Nanobody variants against a DUF190 domain-containing protein

Our target was a DUF190 domain-containing protein from Bacteroidota.

Target sequence: MLQAQIYIDKDDLFQAKPLYEFIMQFLVQNNIKGATAFTGIMGFGINQRIKRPNQIFSFDDPPMMITFIDEDEKVRTVLKMLRDKYKGGLIITNSVDQIDA

Starting nanobody: QWQLVESGGGLVQAGGSLRLSCTASGFTFSEYAMLWYRQTAGNEREWVAFIDSDGDTYEAKSVKGRFTISRDNAKNTVYLQMNSLKPEDTAVYYCATLLVNPRGDVTWHWGQGTPVTVSS

Predicted structure:
Amino acid sequence: MLQAQIYIDKDDLFQAKPLYEFIMQFLVQNNIKGATAFTGIMGFGINQRIKRPNQIFSFDDPPMMITFIDEDEKVRTVLKMLRDKYKGGLIITNSVDQIDA
Amino acid sequence: QWQLVESGGGLVQAGGSLRLSCTASGFTFSEYAMLWYRQTAGNEREWVAFIDSDGDTYEAKSVKGRFTISRDNAKNTVYLQMNSLKPEDTAVYYCATLLVNPRGDVTWHWGQGTPVTVSS
């Protein structure tokens, strides 16, 4: 199985909607078994400015990570389809083993 | 009106070859990835192959080395060259694309399907 992690900002847009909404809809349309989005309390990118969205009077855009886990071929195919439409953010994968209930 | 029309299916003996075609209309074909899926009775559609808008190709493990996806953007056509066919490849083959409208909504568009039967 592969886990995917997609790093974006919460206020990023894809056309007329929030980027995270587009990505979640994209995953649903591709029958991904499940996905979760996390809002970060801090982050920095290539400009190395630390974002602190929870700080008093902050206007920082919260960092966000979307993760999902599915079969290897399915994850790779879905991410290639996503990258055909969206070139931004950081997308990584790693191999994982599901622990049986 | 977005349309995908498959052709080239039929009956073929095991070890034989077929070439499927899918002609697209109603959208800017060169901007979209194109996919092939297949379906046997009583089962979900199974991904077979994918070619992105840049022409990079991917095939499912079950068909890799036997099937090749390609596209001709001048003819708005995607192809599936199927070689060394096995009875297990018997299915209805669908071409598809994932369209994104100006609002960012994501929808699948499917052709009508072309049946392929591989006899032993």
């Amino acid at each position: 199985m592969l886990q995917a992690q997609i790093y974006i900002d919460k206020d990023d847009l894809f056309q007329a909607k929030p980027l995270y909404e587009f990505i979640m809809q994209f995953l649903v349309q591709n029958n991904i078994k499940g996905a979760t989005a996390f809002t970060g309390i801090m982050g920095f990118g290539i400009n190395q400015r630390i974002k602190r969205p929870n700080q008093i009077f902050s206007f920082d855009d919260p960092p966000m990570m979307i993760t999902f886990i599915d079969e290897d071929e399915k994850v790779r195919t879905v991410l290639k389809m996503l990258r055909d439409k969206y070139k931004g953010g950081l997308i990584i994968t790693n191999s994982v083993d599901q622990i049986d209930a | 009106q977005w349309q995908l029309v498959e052709s080239g299916g039929g009956l073929v003996q095991a070890g034989g070859s077929l070439r499927l075609s899918c002609t697209a209309s109603g959208f800017t074909f060169s901007e979209y990835a194109m996919l092939w899926y297949r379906q046997t009775a009583g089962n979900e559609r199974e991904w077979v192959a994918f070619i992105d808008s840049d022409g990079d190709t991917y095939e499912a493990k079950s068909v890799k080395g036997r099937f090749t996806i390609s596209r001709d953007n001048a003819k708005n056509t995607v192809y599936l060259q199927m070689n060394s066919l096995k009875p297990e490849d018997t299915a209805v083959y669908y071409c598809a694309t994932l369209l994104v409208n100006p609002r960012g909504d994501v929808t699948w568009h499917w052709g009508q399907g072309t049946p392929v039967t591989v006899s032993s």

Nothing was measured at the bench; the structures and binding effects were all computed predictions.

We looked first at tyrosine in place of Phe50, in the binder's CDR2, numbering sequentially along each chain. The prediction was much weaker binding than for the starting design, which served as the template. Phe50 had rested against the target's helical Lys80 and Met81, whereas the variant could not be placed reliably. Tyrosine adds only a hydroxyl, so perhaps that group found neither room nor a partner.

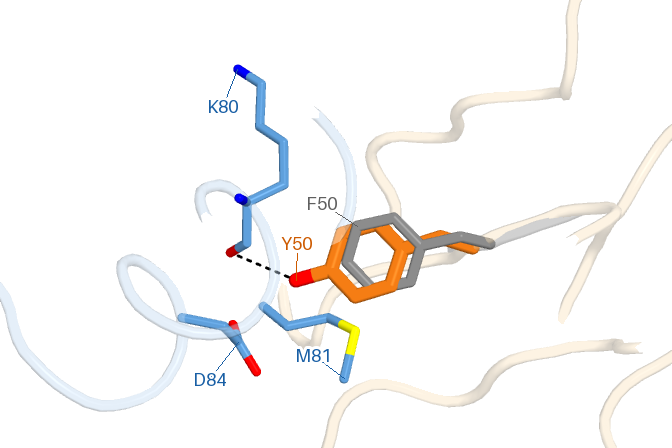
Tyrosine (orange) in place of the binder's Phe50 (gray), with target Lys80, Met81 and Asp84 in blue. Each close-up shows one of several predicted models, with close polar atoms joined by dashes; the text goes by what most predictions agree on, which may be fewer bonds.

Given arginine in place of Pro102, in CDR3, the variant was expected to bind about as well as the template. Both side chains only grazed the target's loop residues Gln15 and Ala16, so the added charge apparently found little to do.

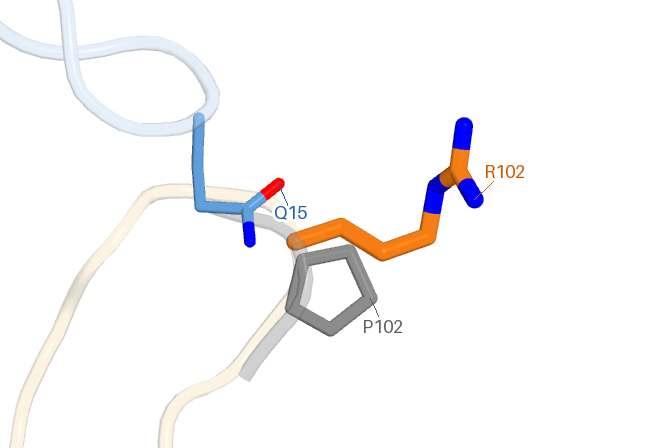
Arginine in place of Pro102, with target Gln15.

The computed binding call for histidine in place of Asp105, also in CDR3, was a large loss. The aspartate had formed a salt bridge with target Lys17, and with histidine no dependable pose emerged. A mostly neutral ring was presumably a poor substitute for that negative charge.

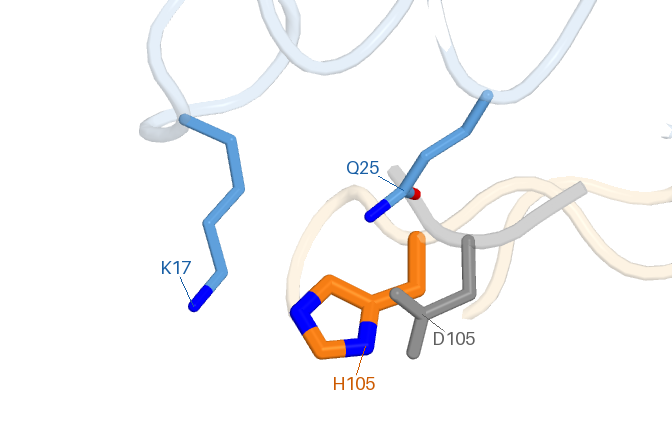
Histidine in place of Asp105, with target Lys17 and Gln25.

Next came tyrosine in place of Asp54, in CDR2, predicted to reduce binding sharply. Asp54 had made only glancing contact with target Lys87, yet the variant's placement became uncertain. So light a contact hardly explained the loss, although attraction between opposite charges may have mattered.

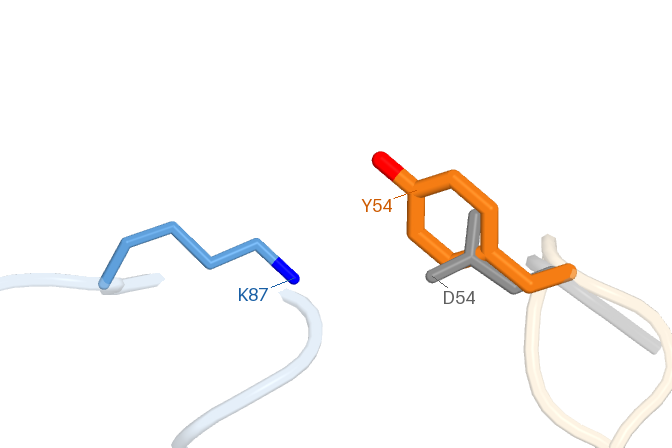
Tyrosine in place of Asp54, laid onto the template's pose, with target Lys87.

With serine in place of Pro102, the variant was expected to roughly equal the template. Serine brushed target Gln15 and Ala16 just as proline had, suggesting that CDR3 did not depend on proline's rigid ring.

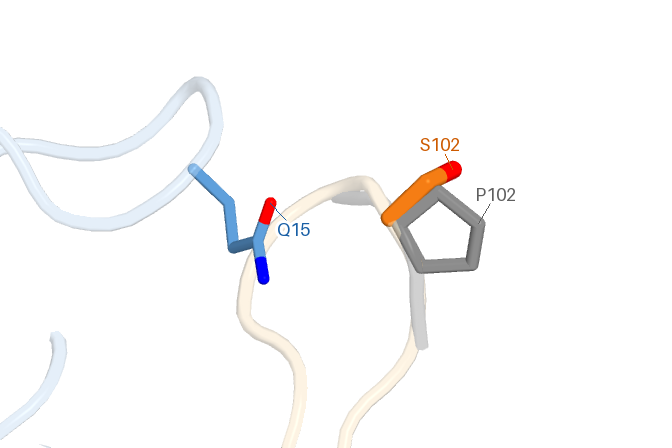
Serine in place of Pro102, with target Gln15.

For isoleucine in place of Arg103, in CDR3, the predicted call was essentially no change. Arginine had skimmed target Gln15, Ala16 and Lys17, while isoleucine settled against Ala16. That small nonpolar contact seemed to bring no net benefit, and the starting design remained the template.

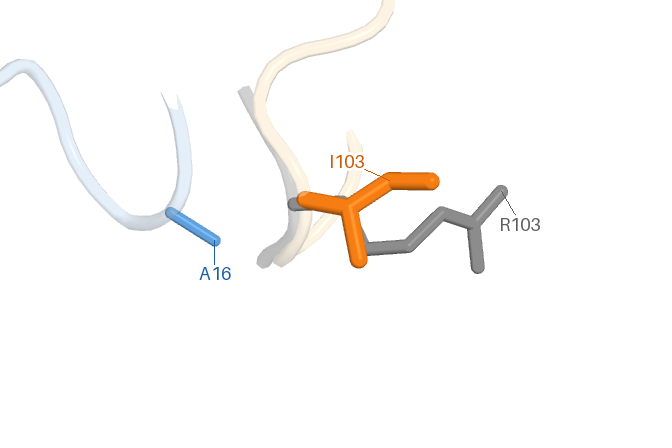
Isoleucine in place of Arg103, with target Ala16.

We then looked at asparagine in place of Tyr32, in CDR1, and the prediction was much stronger binding. Tyrosine had leaned on the target's helical Lys85. Asparagine hydrogen-bonded to that lysine instead, and the backbone of binder Leu98 gained a hydrogen bond to it too. The shorter amide plausibly let both loops engage the same residue. This variant became the template.

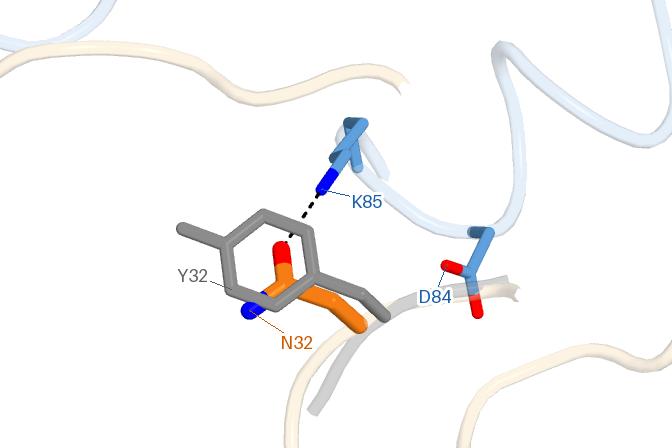
Asparagine in place of Tyr32, with target Asp84 and Lys85.

Given lysine in place of Gly104, in CDR3, binding was expected to fall far short of the new template's. Glycine had lightly touched target Gln15, Lys17, Phe22 and Gln25; the variant had no trustworthy pose. A side chain may have crowded or reshaped the loop, with a positive charge near Lys17 adding repulsion.

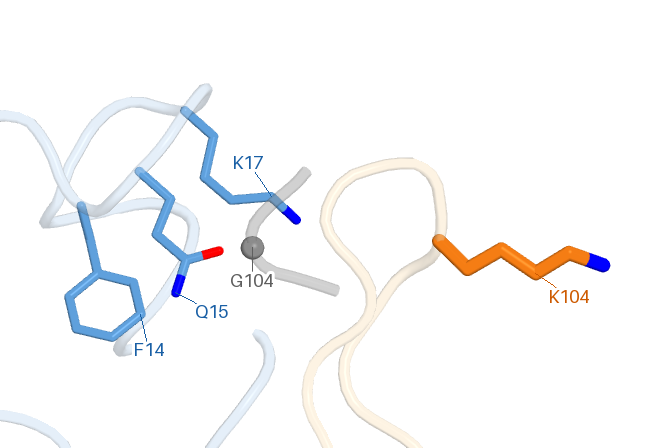
Lysine in place of Gly104, laid onto the template's pose, with target Phe14, Gln15 and Lys17.

The modelled binding call for aspartate in place of Gly104 was a loss, though milder than with lysine. Aspartate kept none of glycine's light contacts consistently, although binder Asp105 now lay against target Gln25. Since both charges fared poorly, glycine's small size or backbone freedom was probably what counted.

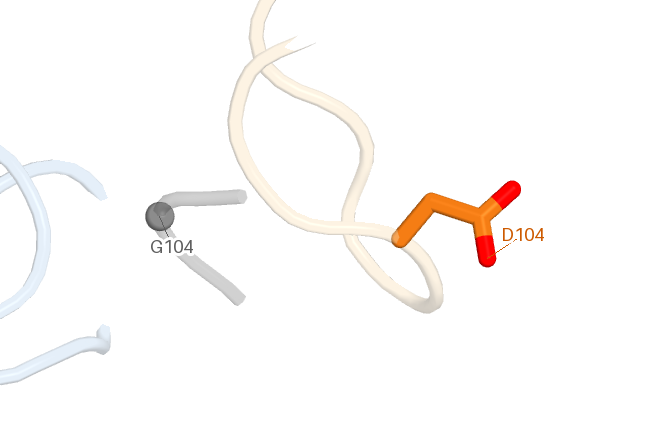
Aspartate in place of Gly104, with the template binder laid onto the variant's pose.

We turned to glutamine in place of Asp105, and the prediction was reduced binding. The salt bridge to target Lys17 gave way to faint contacts with that lysine and Gln25. Glutamine is polar but uncharged, so this result, like the larger loss with histidine on the earlier template, pointed to a need for negative charge.

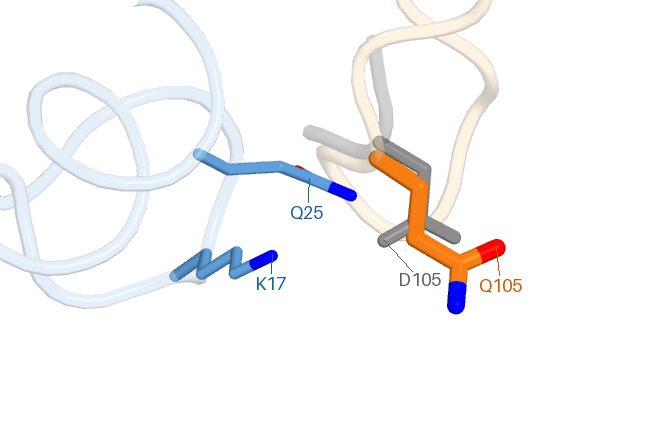
Glutamine in place of Asp105, with target Lys17 and Gln25.

With asparagine in place of Val106, in CDR3, the variant was expected to trail the template badly. Valine had nestled against the target's helical Phe22, Phe26 and Gln29, and the variant yielded no convincing complex. An amide is costly to strip of water, and the two aromatic rings likely offered little in return.

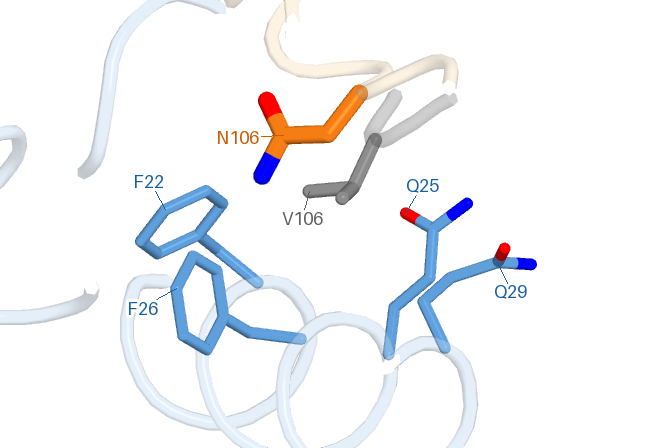
Asparagine in place of Val106, laid onto the template's pose, with target Phe22, Gln25, Phe26 and Gln29.

The computed call for threonine in place of Pro102 was no real change in binding. Contact with target Gln15 and Ala16 stayed marginal. The backbone of binder Gly104 gained a hydrogen bond to target Lys17, but with no evident advantage, and proline stayed.

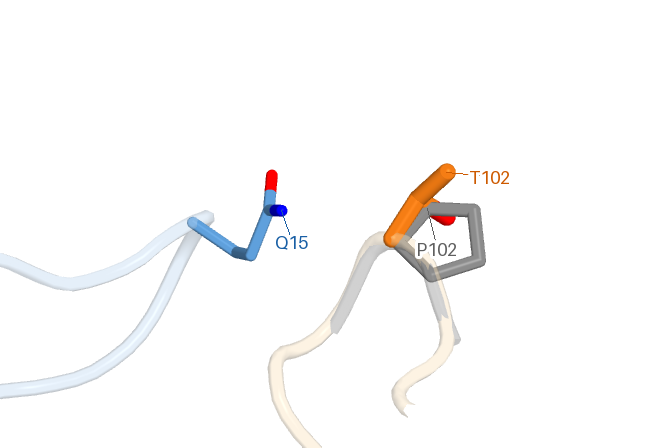
Threonine in place of Pro102, with target Gln15.

Then came aspartate in place of Leu35, in CDR1, predicted to weaken binding greatly. Leucine had pressed against target Met81, pairing two hydrophobic side chains. With aspartate the binder could not be positioned with confidence, probably because burying a charge against methionine is unfavorable.

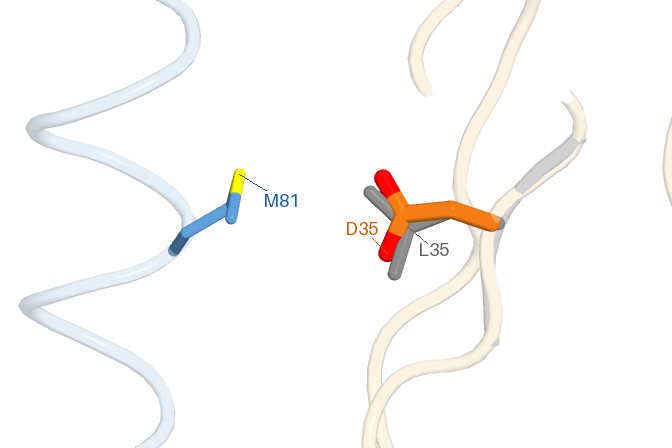
Aspartate in place of Leu35, laid onto the template's pose, with target Met81.

Given serine in place of Pro102, now alongside Asn32, the variant was expected to bind much like the template. The slight contacts with target Gln15 and Ala16 persisted. As with threonine, binder Gly104 added a backbone hydrogen bond to target Lys17, a reminder that an extra bond need not improve a design.

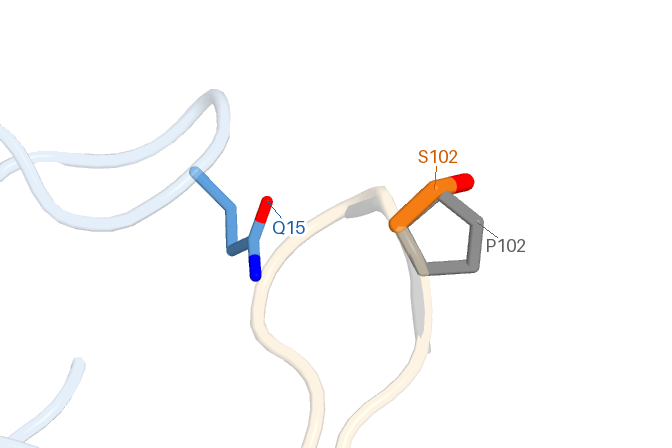
Serine in place of Pro102, shown with the target's Gln15.

For glutamine in place of Pro102, the predicted binding call was little or no change. Like proline, it merely skirted target Gln15 and Ala16. Arginine, serine, threonine and glutamine had all been tolerated, as might be expected at the edge of an interface, and none was carried forward.

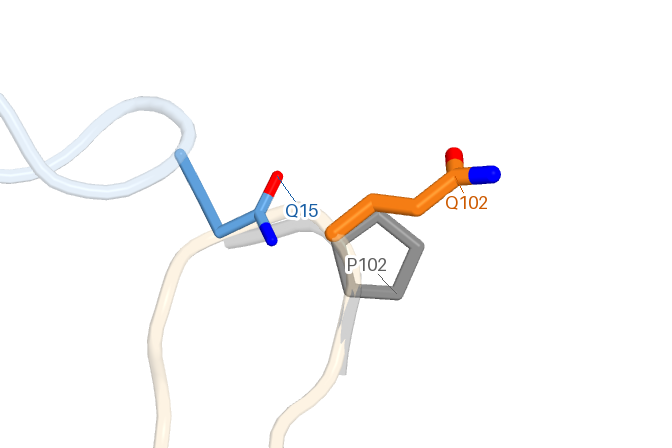
Glutamine in place of Pro102, with target Gln15.

We looked next at arginine in place of Tyr58, in CDR2, and the prediction was weaker binding. Tyrosine had lain against target Lys80; arginine reached both Lys80 and Arg76. Binder Asp52 and Asp56 gained salt bridges to Lys80, and binder Leu98 met target Met81. These added contacts did not explain the loss. Possibly a positive charge between two basic residues cost more than they returned.

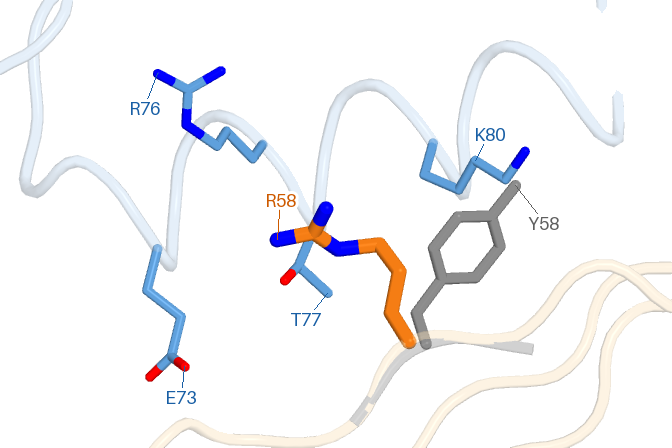
Arginine in place of Tyr58, with target Glu73, Arg76, Thr77 and Lys80.

With glycine in place of Ala33, in CDR1, the variant was expected to surpass the template in binding. The backbone hydrogen bond to target Asp84 survived, while binder Phe50 gained packing against Asp84 and binder Leu98 against target Met81. Removing a methyl group may have let these neighbors settle closer to the helix. This mutation joined Asn32 in the template.

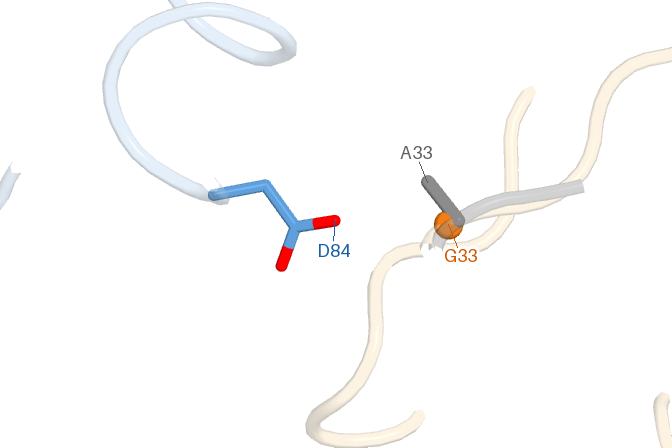
Glycine in place of Ala33, with target Asp84.

The modelled binding call for glycine in place of Val106 was a heavy loss. In this template valine had covered target Phe22, Gln25, Phe26 and Gln29, and without its side chain no reliable arrangement appeared. Together with the asparagine variant, this suggested that the patch needed nonpolar bulk.

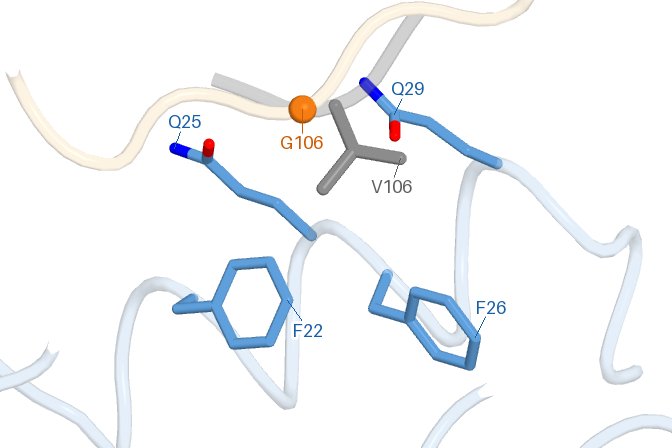
Glycine in place of Val106, with target Phe22, Gln25, Phe26 and Gln29.

The best design overall carried asparagine in place of Tyr32 and glycine in place of Ala33. It was predicted to bind far better than the start, with moderate confidence in the modelled interface.

Its sequence: QWQLVESGGGLVQAGGSLRLSCTASGFTFSENGMLWYRQTAGNEREWVAFIDSDGDTYEAKSVKGRFTISRDNAKNTVYLQMNSLKPEDTAVYYCATLLVNPRGDVTWHWGQGTPVTVSS

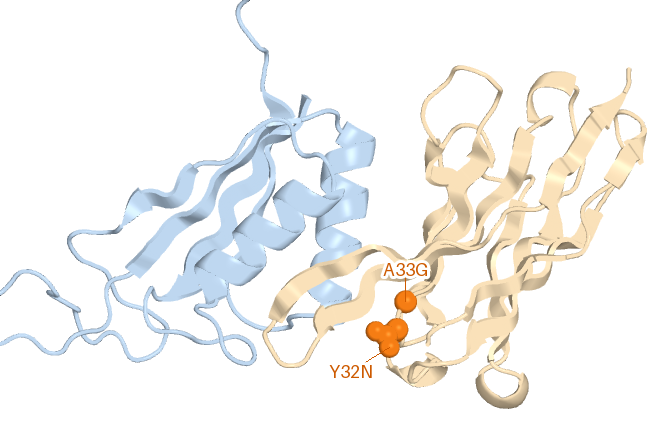
The final complex, with the target pale blue, the binder pale orange and the side chains that differ from the start as orange spheres.

So what did this target want? Opposite its helical Asp84 and Lys85, the predictions favored a compact hydrogen-bonding asparagine at binder position 32 and glycine at 33. Against target Lys80 and Met81, they favored the binder's hydrophobic Leu35 and aromatic Phe50 and Tyr58. In CDR3 they preferred glycine at 104, a negative charge at 105 for target Lys17, and nonpolar valine at 106 for target Phe22 and Phe26. Binder Asp54, which formed a salt bridge with target Lys87 in the final model, also appeared worth keeping. The binder's Trp47, Asp52, Ser53, Lys61, Leu98, Val100 and Trp108 made contacts too, but were never varied.

Binder positions 102 and 103 tolerated the mutations tried without benefiting. Elsewhere, the predictions argued against adding a hydroxyl at 50, an acid at 35, a bulky ring at 54, a positive charge at 58 or either charge at 104, and against giving up the acid at 105 or the nonpolar side chain at 106.